# A nanobody against RuvC: side-chain choices on a mixed surface

The bacterial crossover junction endodeoxyribonuclease RuvC presents a site where charged and nonpolar groups lie close together. Its strands carry lysines and a glutamate among isoleucines, while a helical region and its loops mix methionine, leucine and phenylalanine with polar residues. A binder must cover the nonpolar surface while compensating the polar groups that it separates from water.

The target sequence was: MAGKVKKILGIDPGFHRMGYGVIESIGSKIKMIDYGSTETSKTKSIGERILEISCVLREIIKKHQPDSLILEELFFFKNLKTAINVAQARGAIILVAEECCLPVVELTPLQVKQSVTGFGRAEKGQIQKMVKTLLNLKEIPKPDDAADALAIAIAGSSWVKYE

The starting nanobody (VHH) sequence was: QVQLQESGGGLVQPGSSLRLSCAASGFTFSNSWMHWVRQAPGKGPEWVSSINPEGSHKNYATSVKGRFSISRDNPSKTLYLQMNSLRPEDSAVYYCAANEIIVDGDWTGLNQYRGQGTQVTVSS

Folding the sequences together gives this model.
Amino acid sequence: MAGKVKKILGIDPGFHRMGYGVIESIGSKIKMIDYGSTETSKTKSIGERILEISCVLREIIKKHQPDSLILEELFFFKNLKTAINVAQARGAIILVAEECCLPVVELTPLQVKQSVTGFGRAEKGQIQKMVKTLLNLKEIPKPDDAADALAIAIAGSSWVKYE
Amino acid sequence: QVQLQESGGGLVQPGSSLRLSCAASGFTFSNSWMHWVRQAPGKGPEWVSSINPEGSHKNYATSVKGRFSISRDNPSKTLYLQMNSLRPEDSAVYYCAANEIIVDGDWTGLNQYRGQGTQVTVSS
Repeated sequence: MAGKVKKILGIDPGFHRMGYGVIESIGSKIKMIDYGSTETSKTKSIGERILEISCVLREIIKKHQPDSLILEELFFFKNLKTAINVAQARGAIILVAEECCLPVVELTPLQVKQSVTGFGRAEKGQIQKMVKTLLNLKEIPKPDDAADALAIAIAGSSWVKYE
Repeated sequence: QVQLQESGGGLVQPGSSLRLSCAASGFTFSNSWMHWVRQAPGKGPEWVSSINPEGSHKNYATSVKGRFSISRDNPSKTLYLQMNSLRPEDSAVYYCAANEIIVDGDWTGLNQYRGQGTQVTVSS
């Protein structure tokens, strides 16, 4: 045995919808525990939306008592306004994790893709198919943000080693 | 023990075709997702194509869709990549890779393997 079962929370911090995925990990094995998403209202202020994200995240942390929180580094700048909004959501998530004494691990998009597929330039559809396979699920998790959050959680587990 | 041995690379002119093969041993080929990955000098690994264990689902990178075809023969534990209409930008070392899925009750394990690669060079 490679130690105790660890519970890993992955977060996809998309501004309109935050995805979350919870897995258990022991040695080189993983198991899906939960996943989902929460939406924020476009009609509310940025502060109100950040508060909403923070409250939902606290509930997820309380429910699952994870050992670590995994975030994907902000890497894409297709739309500057979107990148700024995502960065603000990420800041709130990191703050909540710190308040809960929950270690935060950040991974690059390349590291997430490498962990899930074995290669760093995988396309999004391939990543989601591998998430279904790796967690032995009946279907690809919906919405996409939840599937991405599970990929991030898988990448944060110690079962995968590349290079 | 685990081996992935690529072959079929070479030096060819633009517009040519090549067929790559990958001979596999030491793991359960028929229960593995198989992949082709390429790496050009000075760049990171780039996913090219994947095929599920049964061979019924095939996926391609946008850059090769319509030109490349992935296939597998489970009895002979061999993976193939047919590359048509080759371009200079297809020049790379092509690696065979495997994701062996091991289901143990509610738990899933993953073994990942990669071959040593075969060189494909497309130049006039």

All structures and binding outcomes here were computed; none was measured. Residues are numbered sequentially along each chain, without an antibody numbering scheme, and CDR1 to CDR3 are the nanobody's variable loops.

## Round 1: W107D and L110F

The CDR3 mutations W107D and L110F together were predicted to be damaging, and the starting design was retained. W107 had lain against target V5, E24 to I26 and K29 to K31, while L110 had touched target L134 and W159. The variant could not be placed reliably on RuvC, so neither its contacts nor each mutation's share could be established.

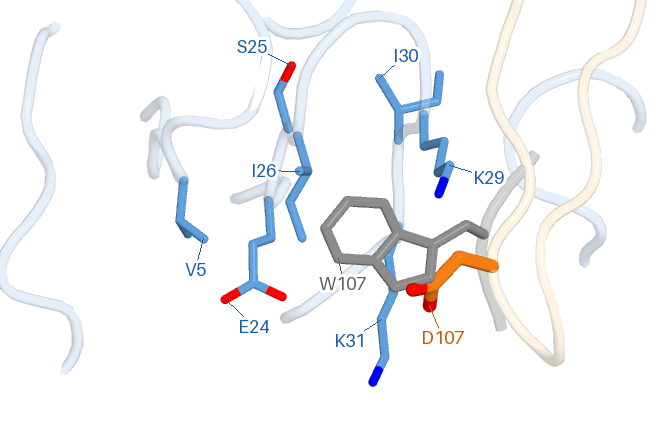
W107D beside target V5, E24 to I26 and K29 to K31, with the old side chain gray, the new one orange and target residues blue. Throughout, dashed lines are the polar contacts of just the one model drawn; the description keeps to bonds found in a majority of the models.

## Round 2: W107Y

W107Y alone gave a far better predicted binder, which became the best design so far. Tyrosine gave up contact with target V5 and S25, kept E24, I26 and K29 to K31, and added a hydrogen bond to E24. Binder D104 also settled against target K29, while binder L110 left target W159. The smaller ring may have fitted these strands better, although this round could not separate shape from hydrogen bonding.

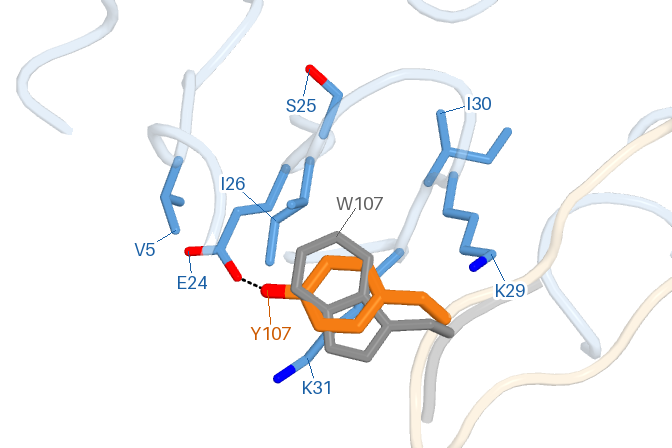
W107Y with target residues including E24, I26, K29, I30 and K31.

## Round 3: W33Q

In CDR1, W33Q was computed to be strongly unfavorable. Tryptophan had covered K129, M130 and T133 on a target helix and hydrogen-bonded to T133. Glutamine only grazed M130 and T133, and binder N59 lost its packing against target K129. A flexible amide was probably a poor substitute for the broad indole face.

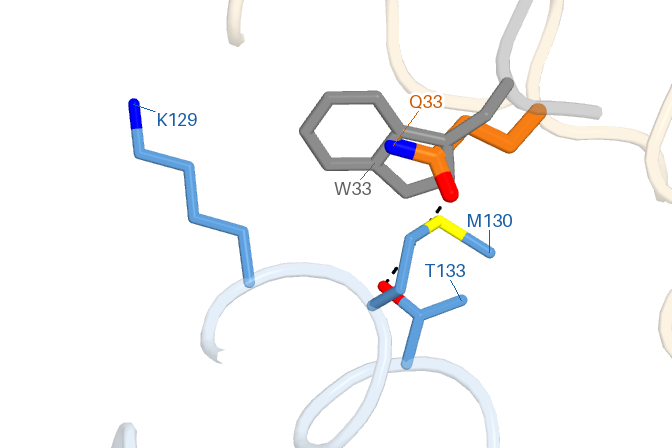
W33Q beside target K129, M130 and T133.

## Round 4: I101R and Y107W

The CDR3 pair I101R and Y107W scored far below the best design so far. I101 had rested on target T133, and Y107 had engaged the strands around target E24. No dependable bound arrangement emerged for the variant. Because Y107W reversed round 2, it may have sufficed to cause the decline, leaving the effect of arginine unknown.

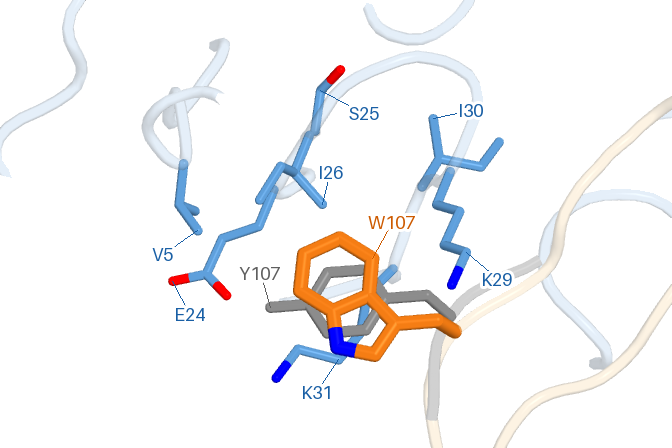
Y107W with target residues including E24, I26 and K29 to K31.

## Round 5: T108V and Q112R

Combining T108V and Q112R in CDR3 was predicted to be highly deleterious. Valine kept the main-chain hydrogen bond with target I30 and touched L134 to N136 but, lacking a hydroxyl, lost threonine's bond to the L134 backbone. Where Q112 had only skimmed the target, arginine bonded to the backbone of S115 and V116 and met G118. Binder T62 also gained a hydrogen bond to target E123. These contacts did not readily explain so large a decline, and neither mutation was tested alone.

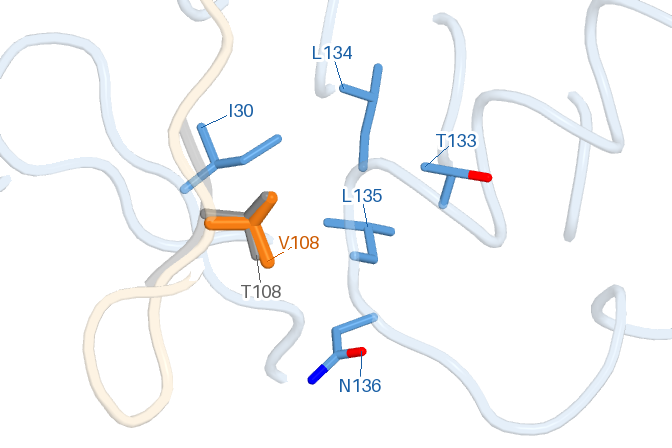
T108V beside target I30 and T133 to N136.

## Round 6: D106S

D106S, also in CDR3, produced a much poorer predicted binder. Aspartate had lain against target K31, which serine scarcely reached. Although no salt bridge had been modelled there, a negative charge near the lysine plausibly helped. A new hydrogen bond from binder Q112 to the target Q114 backbone did not compensate.

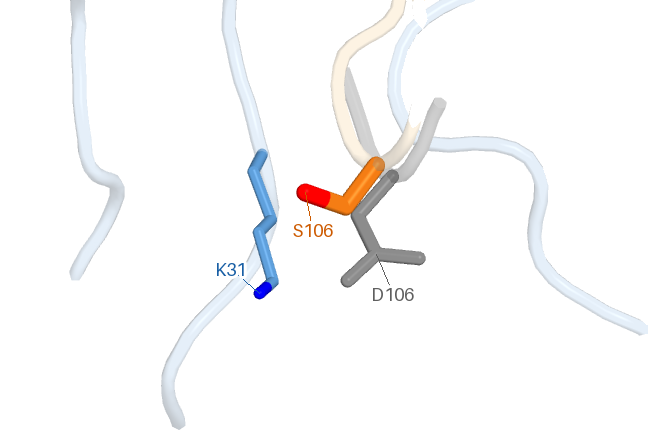
D106S beside target K31.

## Round 7: V103R and L110V

The CDR3 mutations V103R and L110V were predicted to be advantageous together, and both were carried forward. V103 had made no lasting contact, whereas the longer arginine hydrogen-bonded to the target T133 backbone and leaned on N136. V110 preserved leucine's contact with target L134. Elsewhere, binder W47 gained contact with target A122, and binder S50 and N59 engaged target Q126. Arginine's reach offered a plausible explanation, but the gain could be assigned only to the pair.

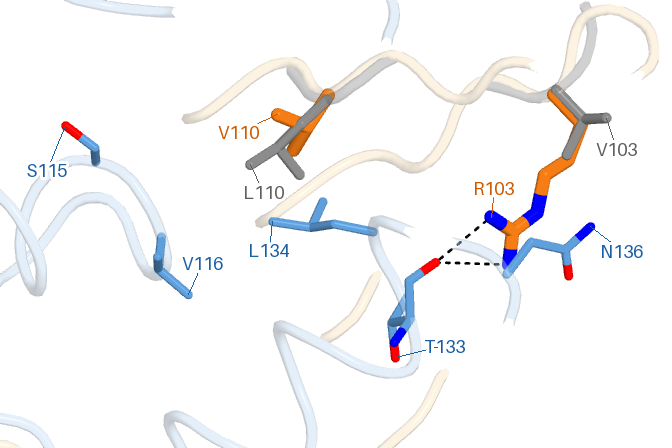
L110V and V103R with target S115, V116, T133, L134 and N136.

## Round 8: H57D

H57D in CDR2 scored above the best design so far and was kept. Histidine had hardly met target K129, while aspartate packed against it and formed a salt bridge. Charge complementarity was the likely benefit. The gain came even though binder T108 lost its hydrogen bond to the target L134 backbone, suggesting that this bond was dispensable.

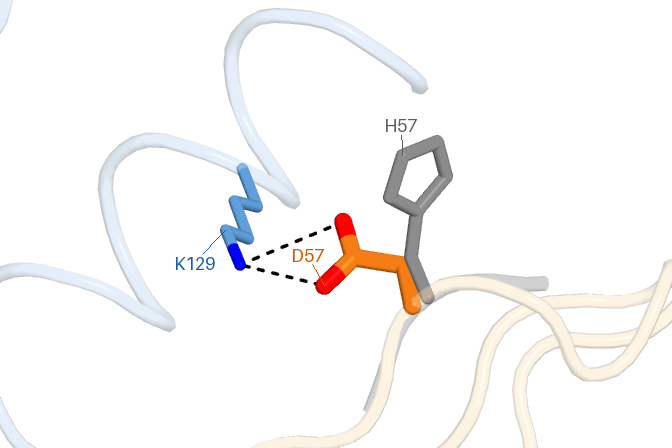
H57D beside target K129.

## Round 9: W33H

The CDR1 mutation W33H was computed to be unfavorable. Histidine still touched target T133 but lost the hydrogen bond to it, along with the packing on K129 and M130. Binder W47, S50 and D57 also lost packing against target A122, Q126 and K129, respectively. The smaller aromatic ring apparently covered too little of the helix.

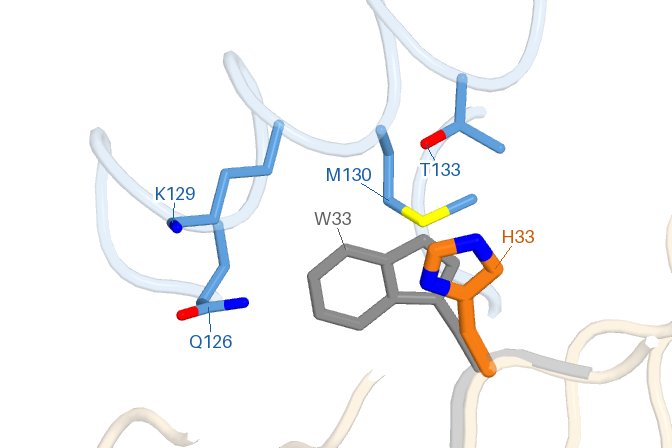
W33H with target Q126, K129, M130 and T133.

## Round 10: G109D

G109D in CDR3 was predicted to be neutral and was not adopted. Glycine had only brushed target S28 and K29. Aspartate lay against both and hydrogen-bonded to S28, and binder T108 regained its bond to target L134. The cost of stripping water from a carboxylate, or of restricting the loop's geometry, may have offset these additions.

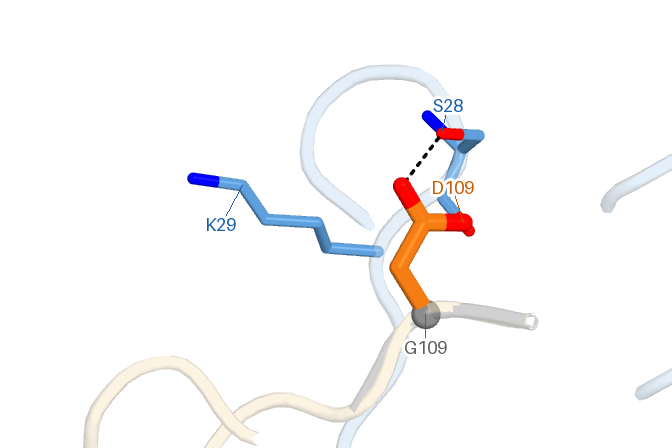
G109D beside target S28 and K29.

## Round 11: Y107F

Y107F scored about level with the best design so far, so tyrosine stayed. Phenylalanine lost the hydrogen bond to target E24 but covered the same strand residues and added S25. The hydroxyl therefore seemed to contribute little, and the gain in round 2 more likely reflected the fit of a six-membered ring in place of the bulkier indole.

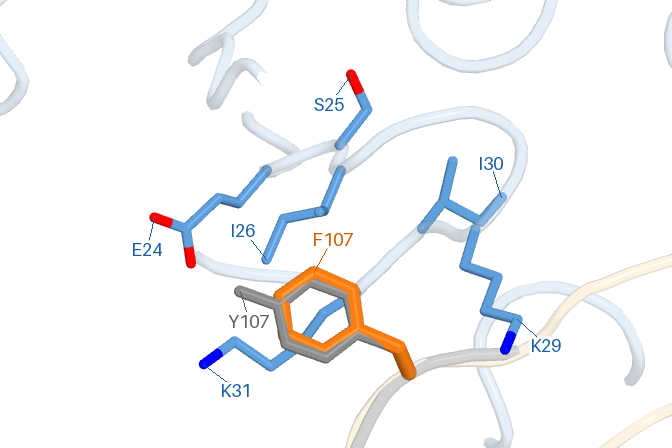
Y107F with target E24 to I26 and K29 to K31.

## Round 12: W33L

With W33L, the nanobody was a poorer predicted binder. Leucine maintained contact with target M130 and T133, but missed K129 and could not hydrogen-bond to T133. Binder W47, S50 and D57 lost the same packing as in round 9. Nonpolar character alone appeared insufficient: like glutamine and histidine, leucine lacked tryptophan's span.

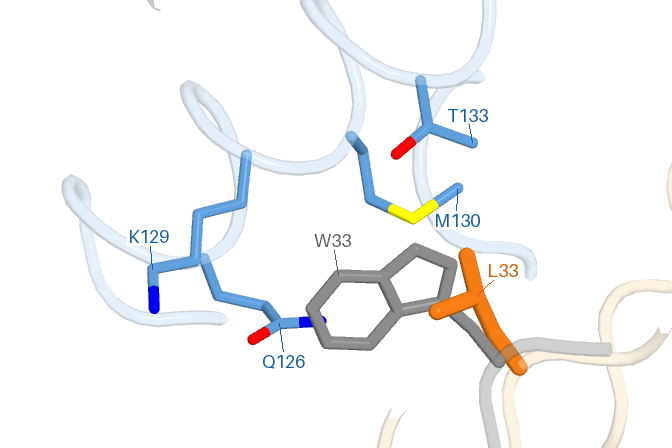
W33L with target Q126, K129, M130 and T133.

## Round 13: S56D and Y107D

S56D in CDR2 with Y107D in CDR3 was predicted to be severely damaging. Position 56 had no persistent target contact before or after. D107 retained only target K29 from tyrosine's patch, and binder D106 lost target K31. Binder E46 and W47 engaged target R121, while binder S50 and N59 lost contacts with target Q126. Replacing a ring with a carboxylate near target E24 was the likelier cause, though S56D could not be excluded.

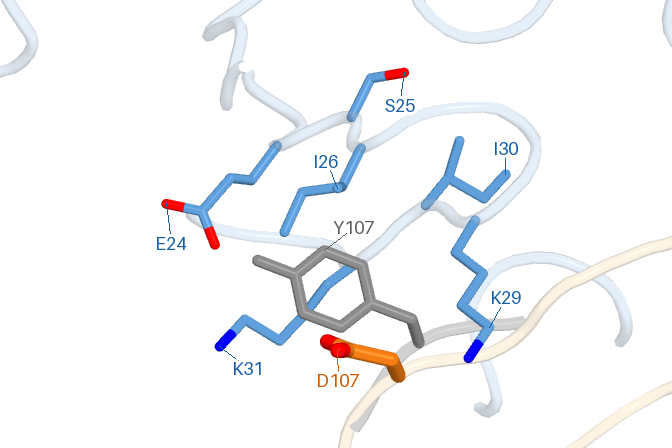
Y107D with target E24 to I26 and K29 to K31.

## Round 14: D104E

D104E in CDR3 was predicted to be tolerated, with no clear change, and aspartate was retained. Both acids rested against target K29 and formed a salt bridge with it. The flexible lysine presumably accommodated the extra methylene group.

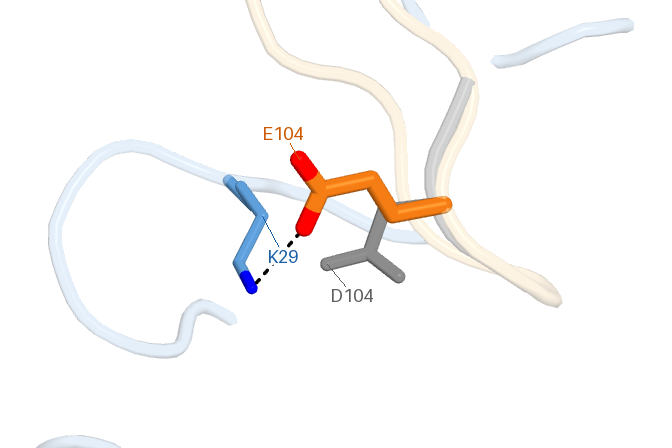
D104E beside target K29.

## Round 15: N99V and R103S

Together, N99V and R103S in CDR3 were computed to be very unfavorable. Valine still touched target M130 but lost asparagine's hydrogen bond to the T117 backbone. Serine kept neither of arginine's contacts with target T133 and N136. Binder N59 and T62 lost hydrogen bonds to target Q126 and E123, respectively, while binder S50 traded packing on Q126 for a hydrogen bond. Losing links to the target backbone probably mattered, but the mutations' separate costs remained unresolved.

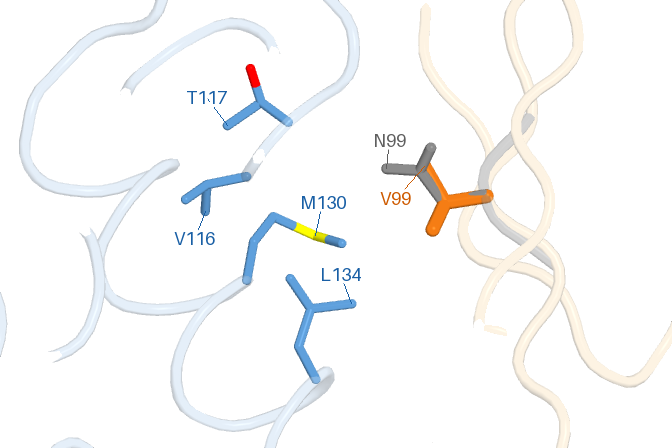
N99V with target V116, T117, M130 and L134.

## Round 16: Q112D

The CDR3 mutation Q112D was predicted to be neutral, and glutamine stayed. Aspartate remained against target G118 but lost the hydrogen bond to the S115 backbone, while binder T108 recovered its bond to target L134. Either these changes balanced or neither bond contributed much.

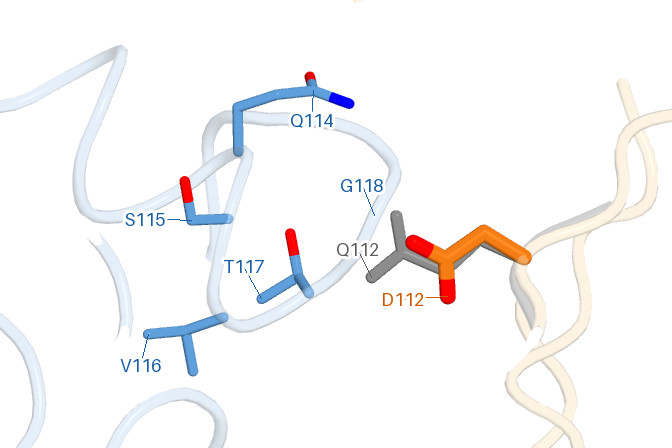
Q112D beside target Q114 to G118.

## What the predictions favored

The best design overall carried W107Y, V103R, L110V and H57D. It was a far better predicted binder than the start, with a confidently modelled interface.

Its sequence was: QVQLQESGGGLVQPGSSLRLSCAASGFTFSNSWMHWVRQAPGKGPEWVSSINPEGSDKNYATSVKGRFSISRDNPSKTLYLQMNSLRPEDSAVYYCAANEIIRDGDYTGVNQYRGQGTQVTVSS

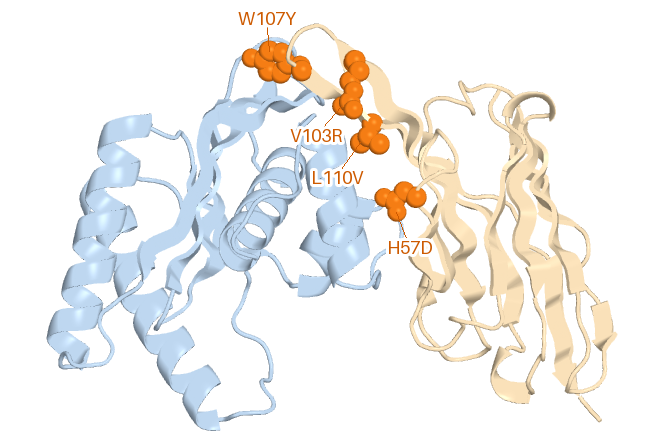
The final complex, with the target pale blue, the binder pale orange and side chains that differ from the start shown as orange spheres.

The predictions favored two aromatic anchors of different sizes: tryptophan at binder position 33, spanning target K129, M130 and T133, and tyrosine or phenylalanine at 107, against the strands. They also favored acidic partners for target lysines, with binder D57 facing K129, D106 facing K31, and either acid at 104 facing K29.

Binder N99, R103 and T108 supplied hydrogen bonds to the target backbone, and binder I101 and V110 added packing, although these positions were varied only in paired mutations. Binder H35, V37 and W47 covered target F119 and were never varied. Positions 109 and 112 accepted aspartate without predicted gain.

The clearest changes to avoid were smaller side chains at 33, serine at 106 and tryptophan at 107. Aspartate at 107 appeared only in poorer predicted binders, and the pairs T108V with Q112R and N99V with R103S were strongly disfavored. On this surface, the predictions rewarded matching ring size and charge more consistently than adding contacts.